Substitutions in a minibinder directed against acylphosphatase

The target is acylphosphatase, with the sequence: MEKSSILAYVHGMVQGVGFRFFTHRTASALGLSGYVKNLPDGRVEVVAEGPRDKLEELVQRLKEGPGGGEVEDVQVEWKSYKNRFDGFSIERSIF

The starting binder has the sequence: EEERRRREEERRRARELIEAIEEGYINALEERERARERGEELGEEDKRRIMEEEARRLRERGIEVREELIDESEDPEEFFYEVLRRFEEEQRRR

All structures and effects on binding are computed predictions, not measurements.

Predicted affinity following R36N and E78D turns out essentially unchanged. Binder position 36, in helix 1, loses its salt bridge to target D86, while position 78, in helix 4, gains one to target R25. The changes may offset each other, or both may matter little. The starting design remains the running best.

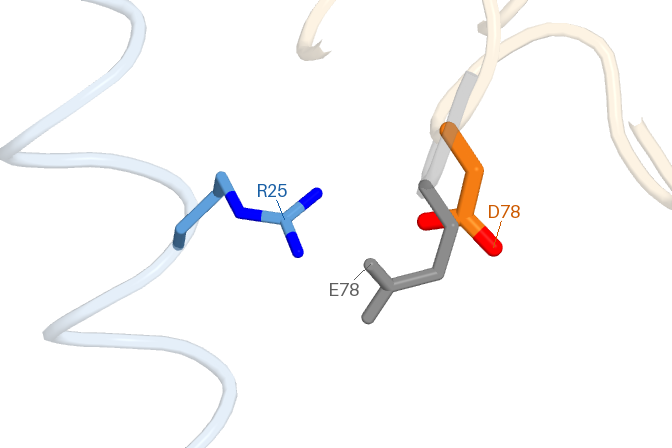
E78D near target R25, with the old side chain gray, the new one orange and the target blue. Only one of the repeated predictions is pictured each time, with dashes for its possible hydrogen bonds; the text follows the consensus of the predictions, so the two can differ.

The predicted effect of I18L with E77Q on affinity is detrimental. Binder I18 lies against target loop residues G16 and V17, whereas E77 only grazes target F21 and R25. The variant cannot be placed reliably on the target, so contacts do not explain the loss, and it is discarded.

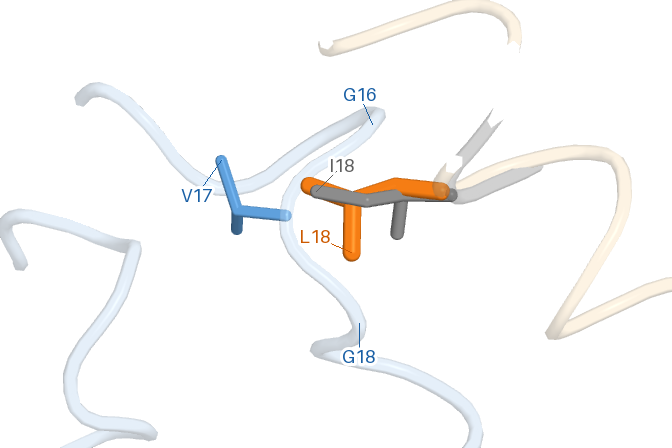
I18L beside target G16, V17 and G18.

E22R with I26V seems to diminish predicted affinity greatly. Binder E22 hydrogen-bonds to the backbone of target G18, F19 and R20 and forms a salt bridge with R20, while binder I26 rests on target I90 and R92. The variant has no dependable binding mode and is dropped. Arginine probably suits this anion-binding loop poorly, although the smaller valine may also cost packing.

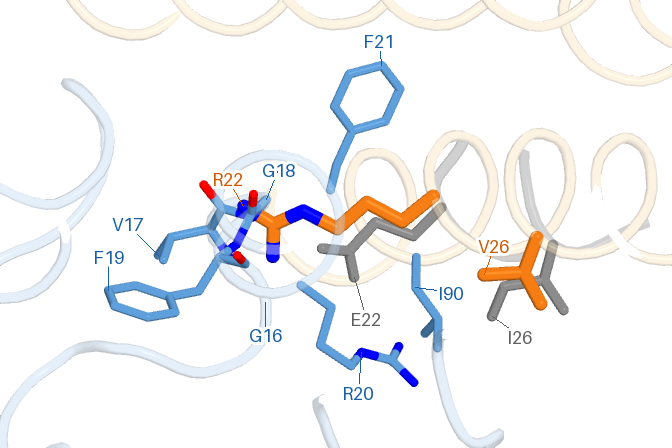
E22R and I26V laid onto the earlier pose, with target G16 to F21 and I90.

Introducing Y25F, L29R and F80L into the binder keeps its predicted affinity about level. Binder F25 retains the tyrosine's packing against target F21, H24 and I90 but lacks the hydroxyl that bonded to H24, suggesting that this bond is dispensable. Position 29 moves from target H24 to S89, and position 80 nearly loses touch with target F21. None is carried forward.

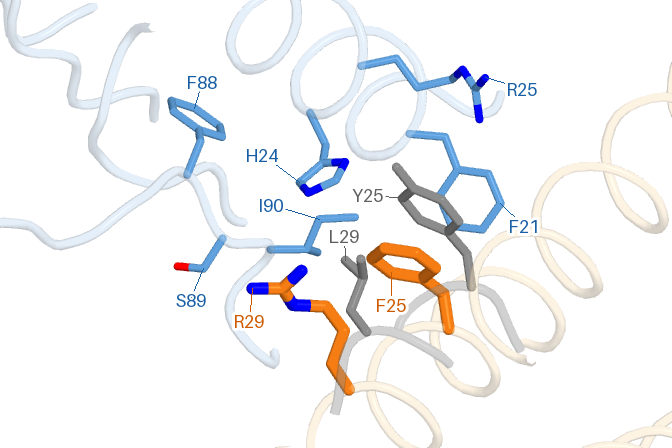
Y25F and L29R with target F21, H24, S89 and I90.

Computed affinity following R15E, E30R and F80H turns out far lower, with no reliable placement, and the variant is rejected. In the running best, R15 meets target G16, E30 pairs with target R92, and F80 lies against target F21. Repulsion between the new arginine and target R92 is a plausible cause, but it is not isolated.

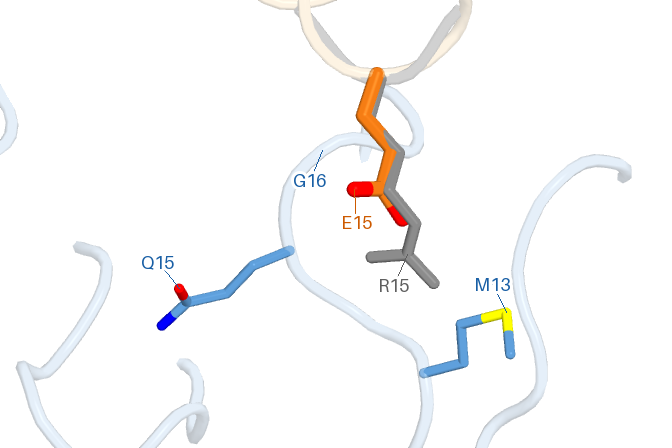
R15E laid onto the earlier pose, near target M13, Q15 and G16.

The expected effect of E22S, E78I and Y81M on affinity is detrimental, and the variant, whose position is uncertain, is set aside. Serine is probably too short to reproduce the loop bonds of binder E22 and has no charge to pair with target R20. Binder E78 has no lasting contact to lose, but replacing Y81 could disturb packing against target F21 and R25.

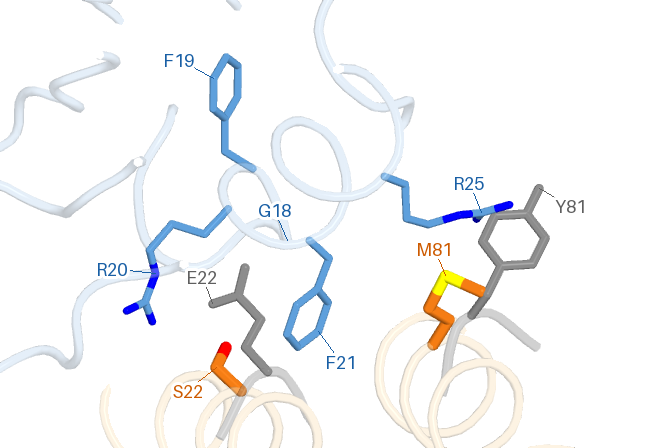
E22S and Y81M with target G18 to F21 and R25.

Together, E19Y, E23Y and F80Y seem to diminish modelled affinity sharply. The original residues touch target G16, pair with target R92 and lean on target F21, respectively. Bulky rings might crowd the site, and Y23 cannot form a salt bridge, but no trustworthy complex is available to check either idea. The starting design stays.

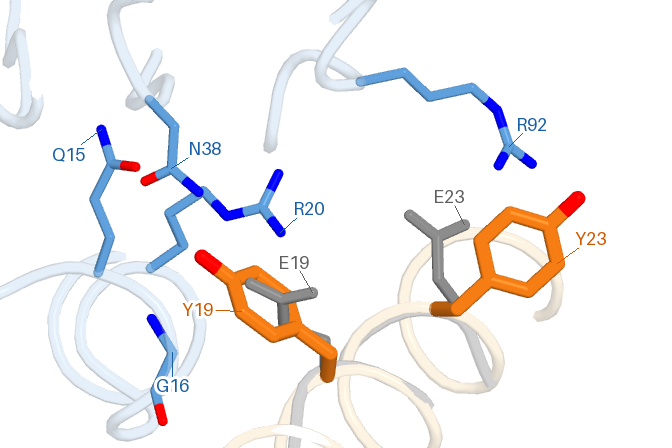
E19Y and E23Y near target G16, R20 and R92.

Introducing E78K and Y81E keeps predicted affinity roughly where it was. Binder position 78 still makes no stable contact, and E81 lies against target F21 and R25 as the tyrosine did. An aromatic ring therefore appears unnecessary at position 81. Neither substitution is retained.

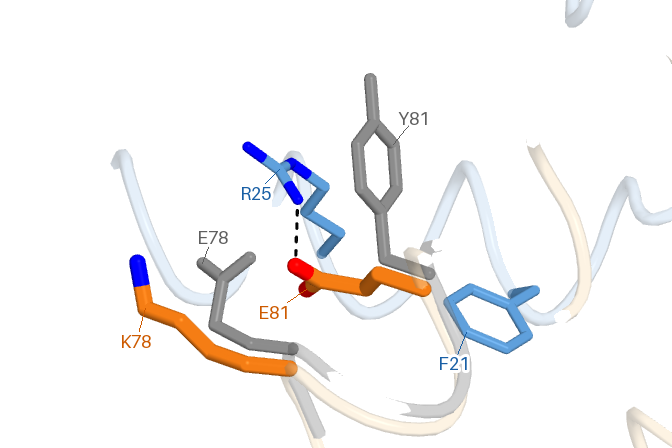
Y81E and E78K beside target F21 and R25.

Predicted affinity following Y81V and L84M turns out far higher. Both helix 4 positions keep their partners, with V81 against target F21 and R25 and M84 against F21. Elsewhere, binder E22 gains contact with target F21, and binder L29 with target I90, while binder I18, E23 and F80 lose their contacts with target G16, R92 and F21, respectively. A compact valine and a flexible methionine may let the helices settle better around the target's aromatic ring, though their contributions cannot be separated. This variant becomes the running best.

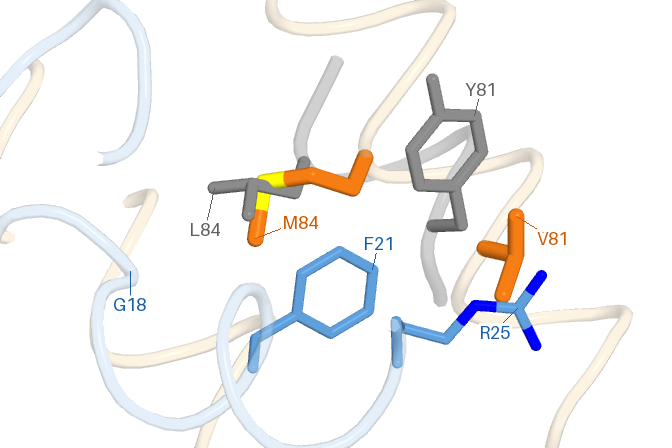
Y81V and L84M with target G18, F21 and R25.

The computed effect of L17H, E19Q and I70V on affinity is beneficial. Binder Q19 keeps the contact with target G16 and adds a hydrogen bond to its backbone, plausibly because an amide can donate a bond where a carboxylate cannot. Binder E23 also regains its salt bridge to target R92. Positions 17 and 70 make no persistent target contact but could act indirectly. All three substitutions enter the running best.

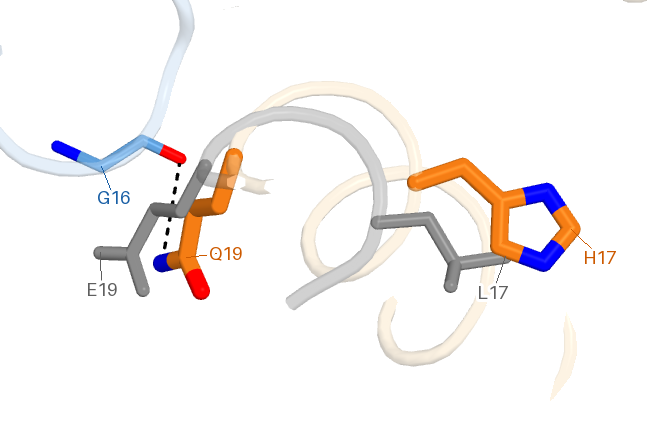
E19Q and L17H near target G16.

I26E with E30Q seems to diminish predicted affinity, and the binder shifts on the target. Position 26 trades packing against target I90 and R92 for a salt bridge to R20 and hydrogen bonds to S93. Binder Q30 only brushes target R92, without the former salt bridge, and the backbone bonding of binder E22 moves from target R20 to G18. The new polar contacts apparently do not repay these losses, and the variant is dropped.

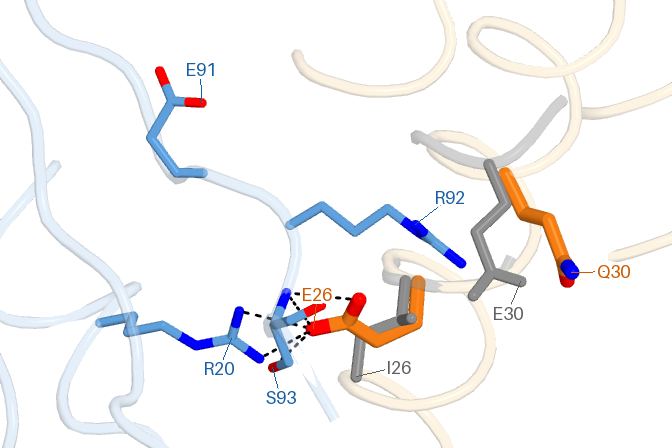
I26E and E30Q with target R20, R92 and S93, the old binder laid onto the new pose.

Introducing Q19E, R61A and V81E lowers the binder's expected affinity. Position 19 loses its hydrogen bond to the target G16 backbone, and position 61, in helix 2, has no stable contact in either form. Binder E81 keeps the packing against target F21 and R25 and adds a salt bridge to R25, so an extra charge pair does not guarantee a gain. The running best stands.

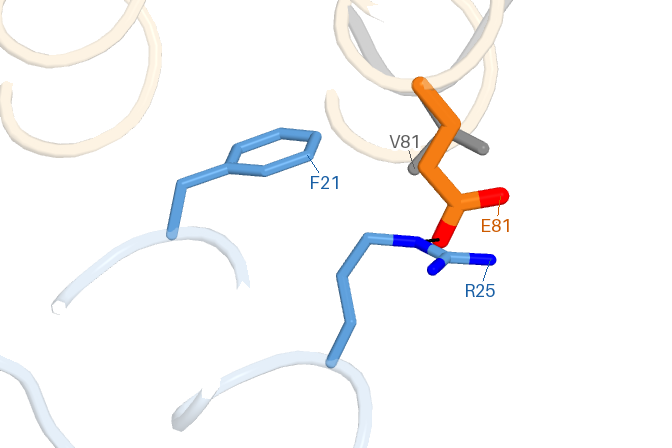
V81E beside target F21 and R25.

Modelled affinity following E22V, E23Q and L29S turns out far lower, and the variant, lacking a credible binding mode, is discarded. Valine cannot make the side-chain bonds of binder E22 to the target loop, glutamine removes a charge facing target R92, and serine offers less surface to target H24 and I90. Any of these could contribute.

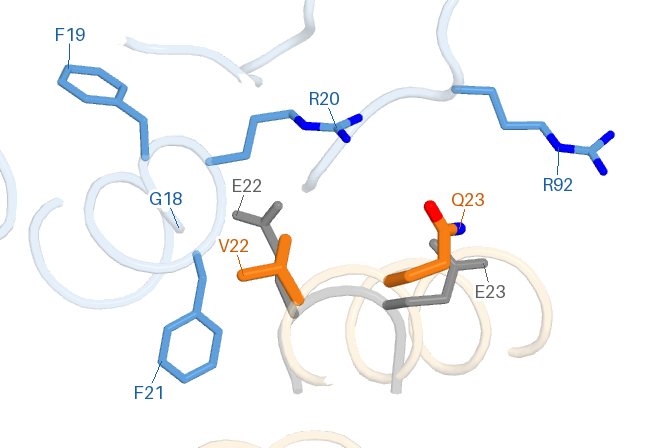
E22V and E23Q with target G18 to F21 and R92.

The predicted effect of E23V, E30N and F80I on affinity is strongly detrimental. Target R92 loses its salt bridges from binder positions 23 and 30 and its hydrogen bond from N27, receiving a hydrogen bond from N30 instead. Binder I80 meets target F21 more fully than F80 did, but this apparently cannot compensate for stripping the arginine of its acidic partners. Nothing is kept.

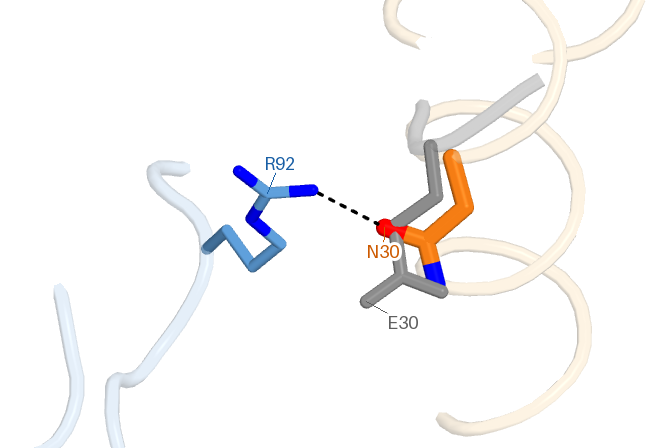
E30N beside target R92, the old binder laid onto the new pose.

I18L, E22D and E30V seem to diminish computed affinity severely, leaving the placement unresolved, and are rejected. Aspartate preserves the charge of binder E22 but is a methylene shorter, and may fail to reach the backbone of target R20 and F21. Valine also removes a charge partner for target R92, and position 18 borders target V17, so length at position 22 cannot take sole blame.

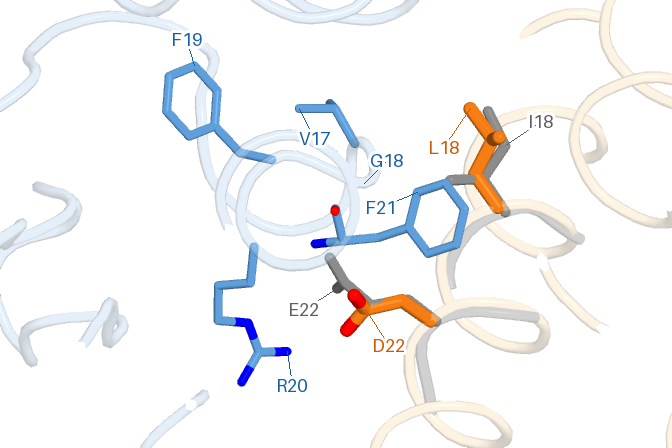
E22D and I18L laid onto the earlier pose, with target V17 to F21.

Introducing V81R and M84P greatly lowers predicted affinity, and neither is adopted. Both original residues lie against target F21. Proline is likely to distort helix 4, and arginine would bring positive charge near target R25, although the modelled complex is too uncertain to confirm either effect.

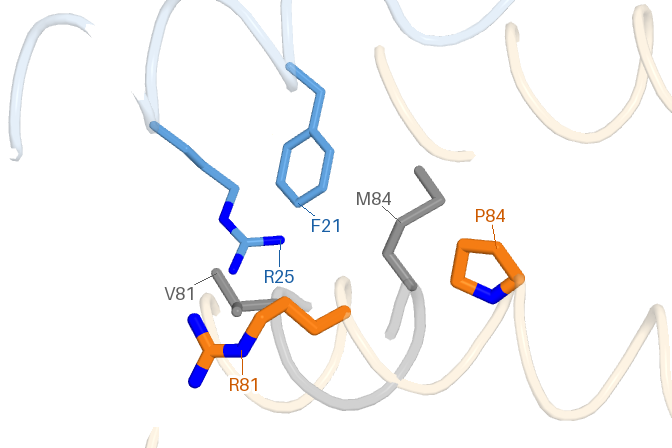
V81R and M84P near target F21 and R25.

Expected affinity following I18L, Q19E and V81E turns out lower. Binder L18 preserves contact with target V17, but E19 lacks the hydrogen bond to target G16. Binder E81 pairs with target R25 while leaving F21, which also loses packing from binder E22. Q19E and V81E have now appeared together in two setbacks, implicating the pair without distinguishing between them. The running best is unchanged.

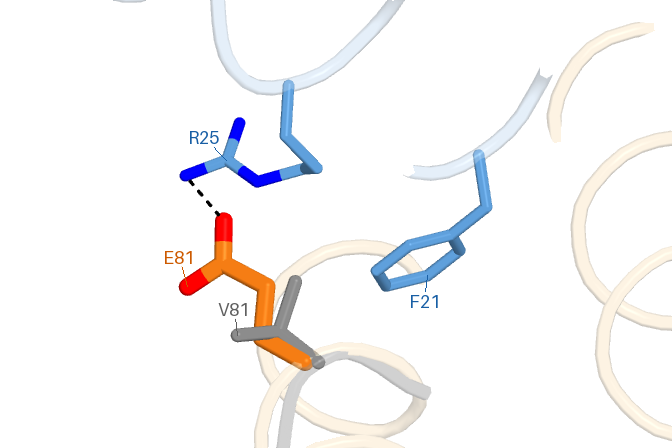
V81E with target F21 and R25.

The modelled effect of I18L, E77L and M84L on affinity is strongly detrimental, and the variant is dropped. The substituted positions explain little, since L18 still meets target V17, L84 still meets target F21, and position 77 has no stable partner. Elsewhere, target F21 gains packing from binder F80 but loses it from E22, and binder R36 loses its salt bridge to target D86. Methionine may fit position 84 better, but this is not isolated.

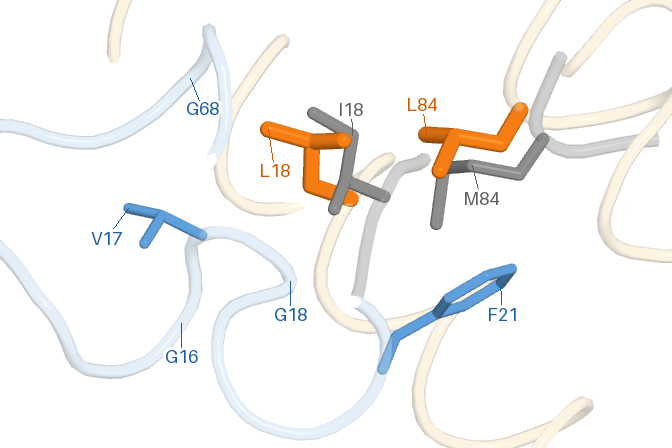
I18L and M84L with target V17, G18, F21 and G68.

A14V, I18L and F80M seem to enhance predicted affinity. Binder position 14 remains without a stable contact, L18 lies against target V17 as isoleucine did, and M80, like F80, only skims target F21. A salt bridge appears between binder E78 and target R25, but the contacts otherwise leave the gain unexplained. Leucine is evidently acceptable at position 18 in this setting, despite its presence in earlier losses. All three substitutions are carried forward.

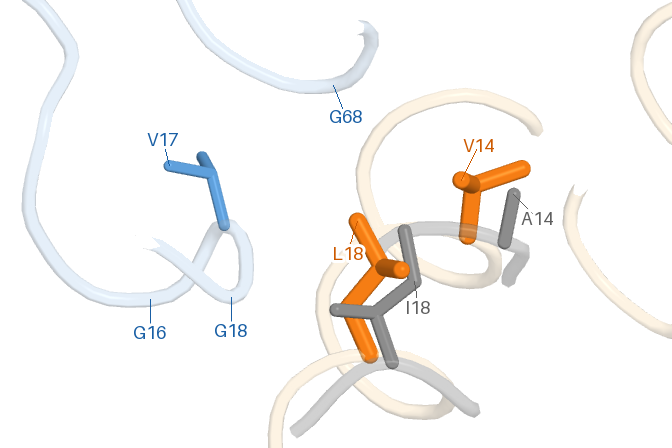
I18L and A14V near target G16, V17, G18 and G68.

This last variant is the overall best and is predicted to bind far better than the starting design. It carries A14V, L17H, I18L, E19Q, I70V, F80M, Y81V and L84M, giving the sequence: EEERRRREEERRRVREHLQAIEEGYINALEERERARERGEELGEEDKRRIMEEEARRLRERGIEVREELVDESEDPEEFMVEVMRRFEEEQRRR

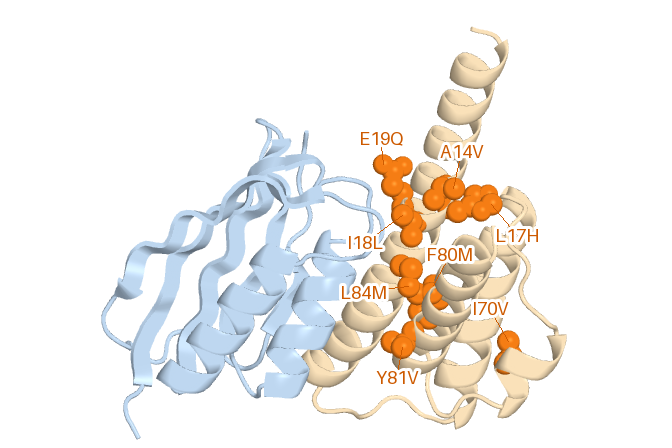
The final complex, with the target pale blue, the binder pale orange and side chains that differ from the start as orange spheres.

The predictions favor a binder whose helix 1 places E22 against the backbone of target F19 to F21 and the charge of R20, and surrounds target R92 with E23, N27 and E30. They also favor an aromatic residue at binder position 25 and hydrophobic residues at 26 and 29 to cover target F21, H24 and I90, with an aliphatic residue at 18 against target V17 and glutamine at 19 beside target G16. On helix 4, the preferred pairing against target F21 is a compact valine at 81 with a flexible methionine at 84.

Because every variant combines substitutions, preferences at single positions remain inferences. With that caveat, the predictions argue against replacing binder E22, even with aspartate, removing the acids at 23 and 30, or putting a charge at 26. They likewise disfavor exchanging V81 for a charged residue or placing proline at 84.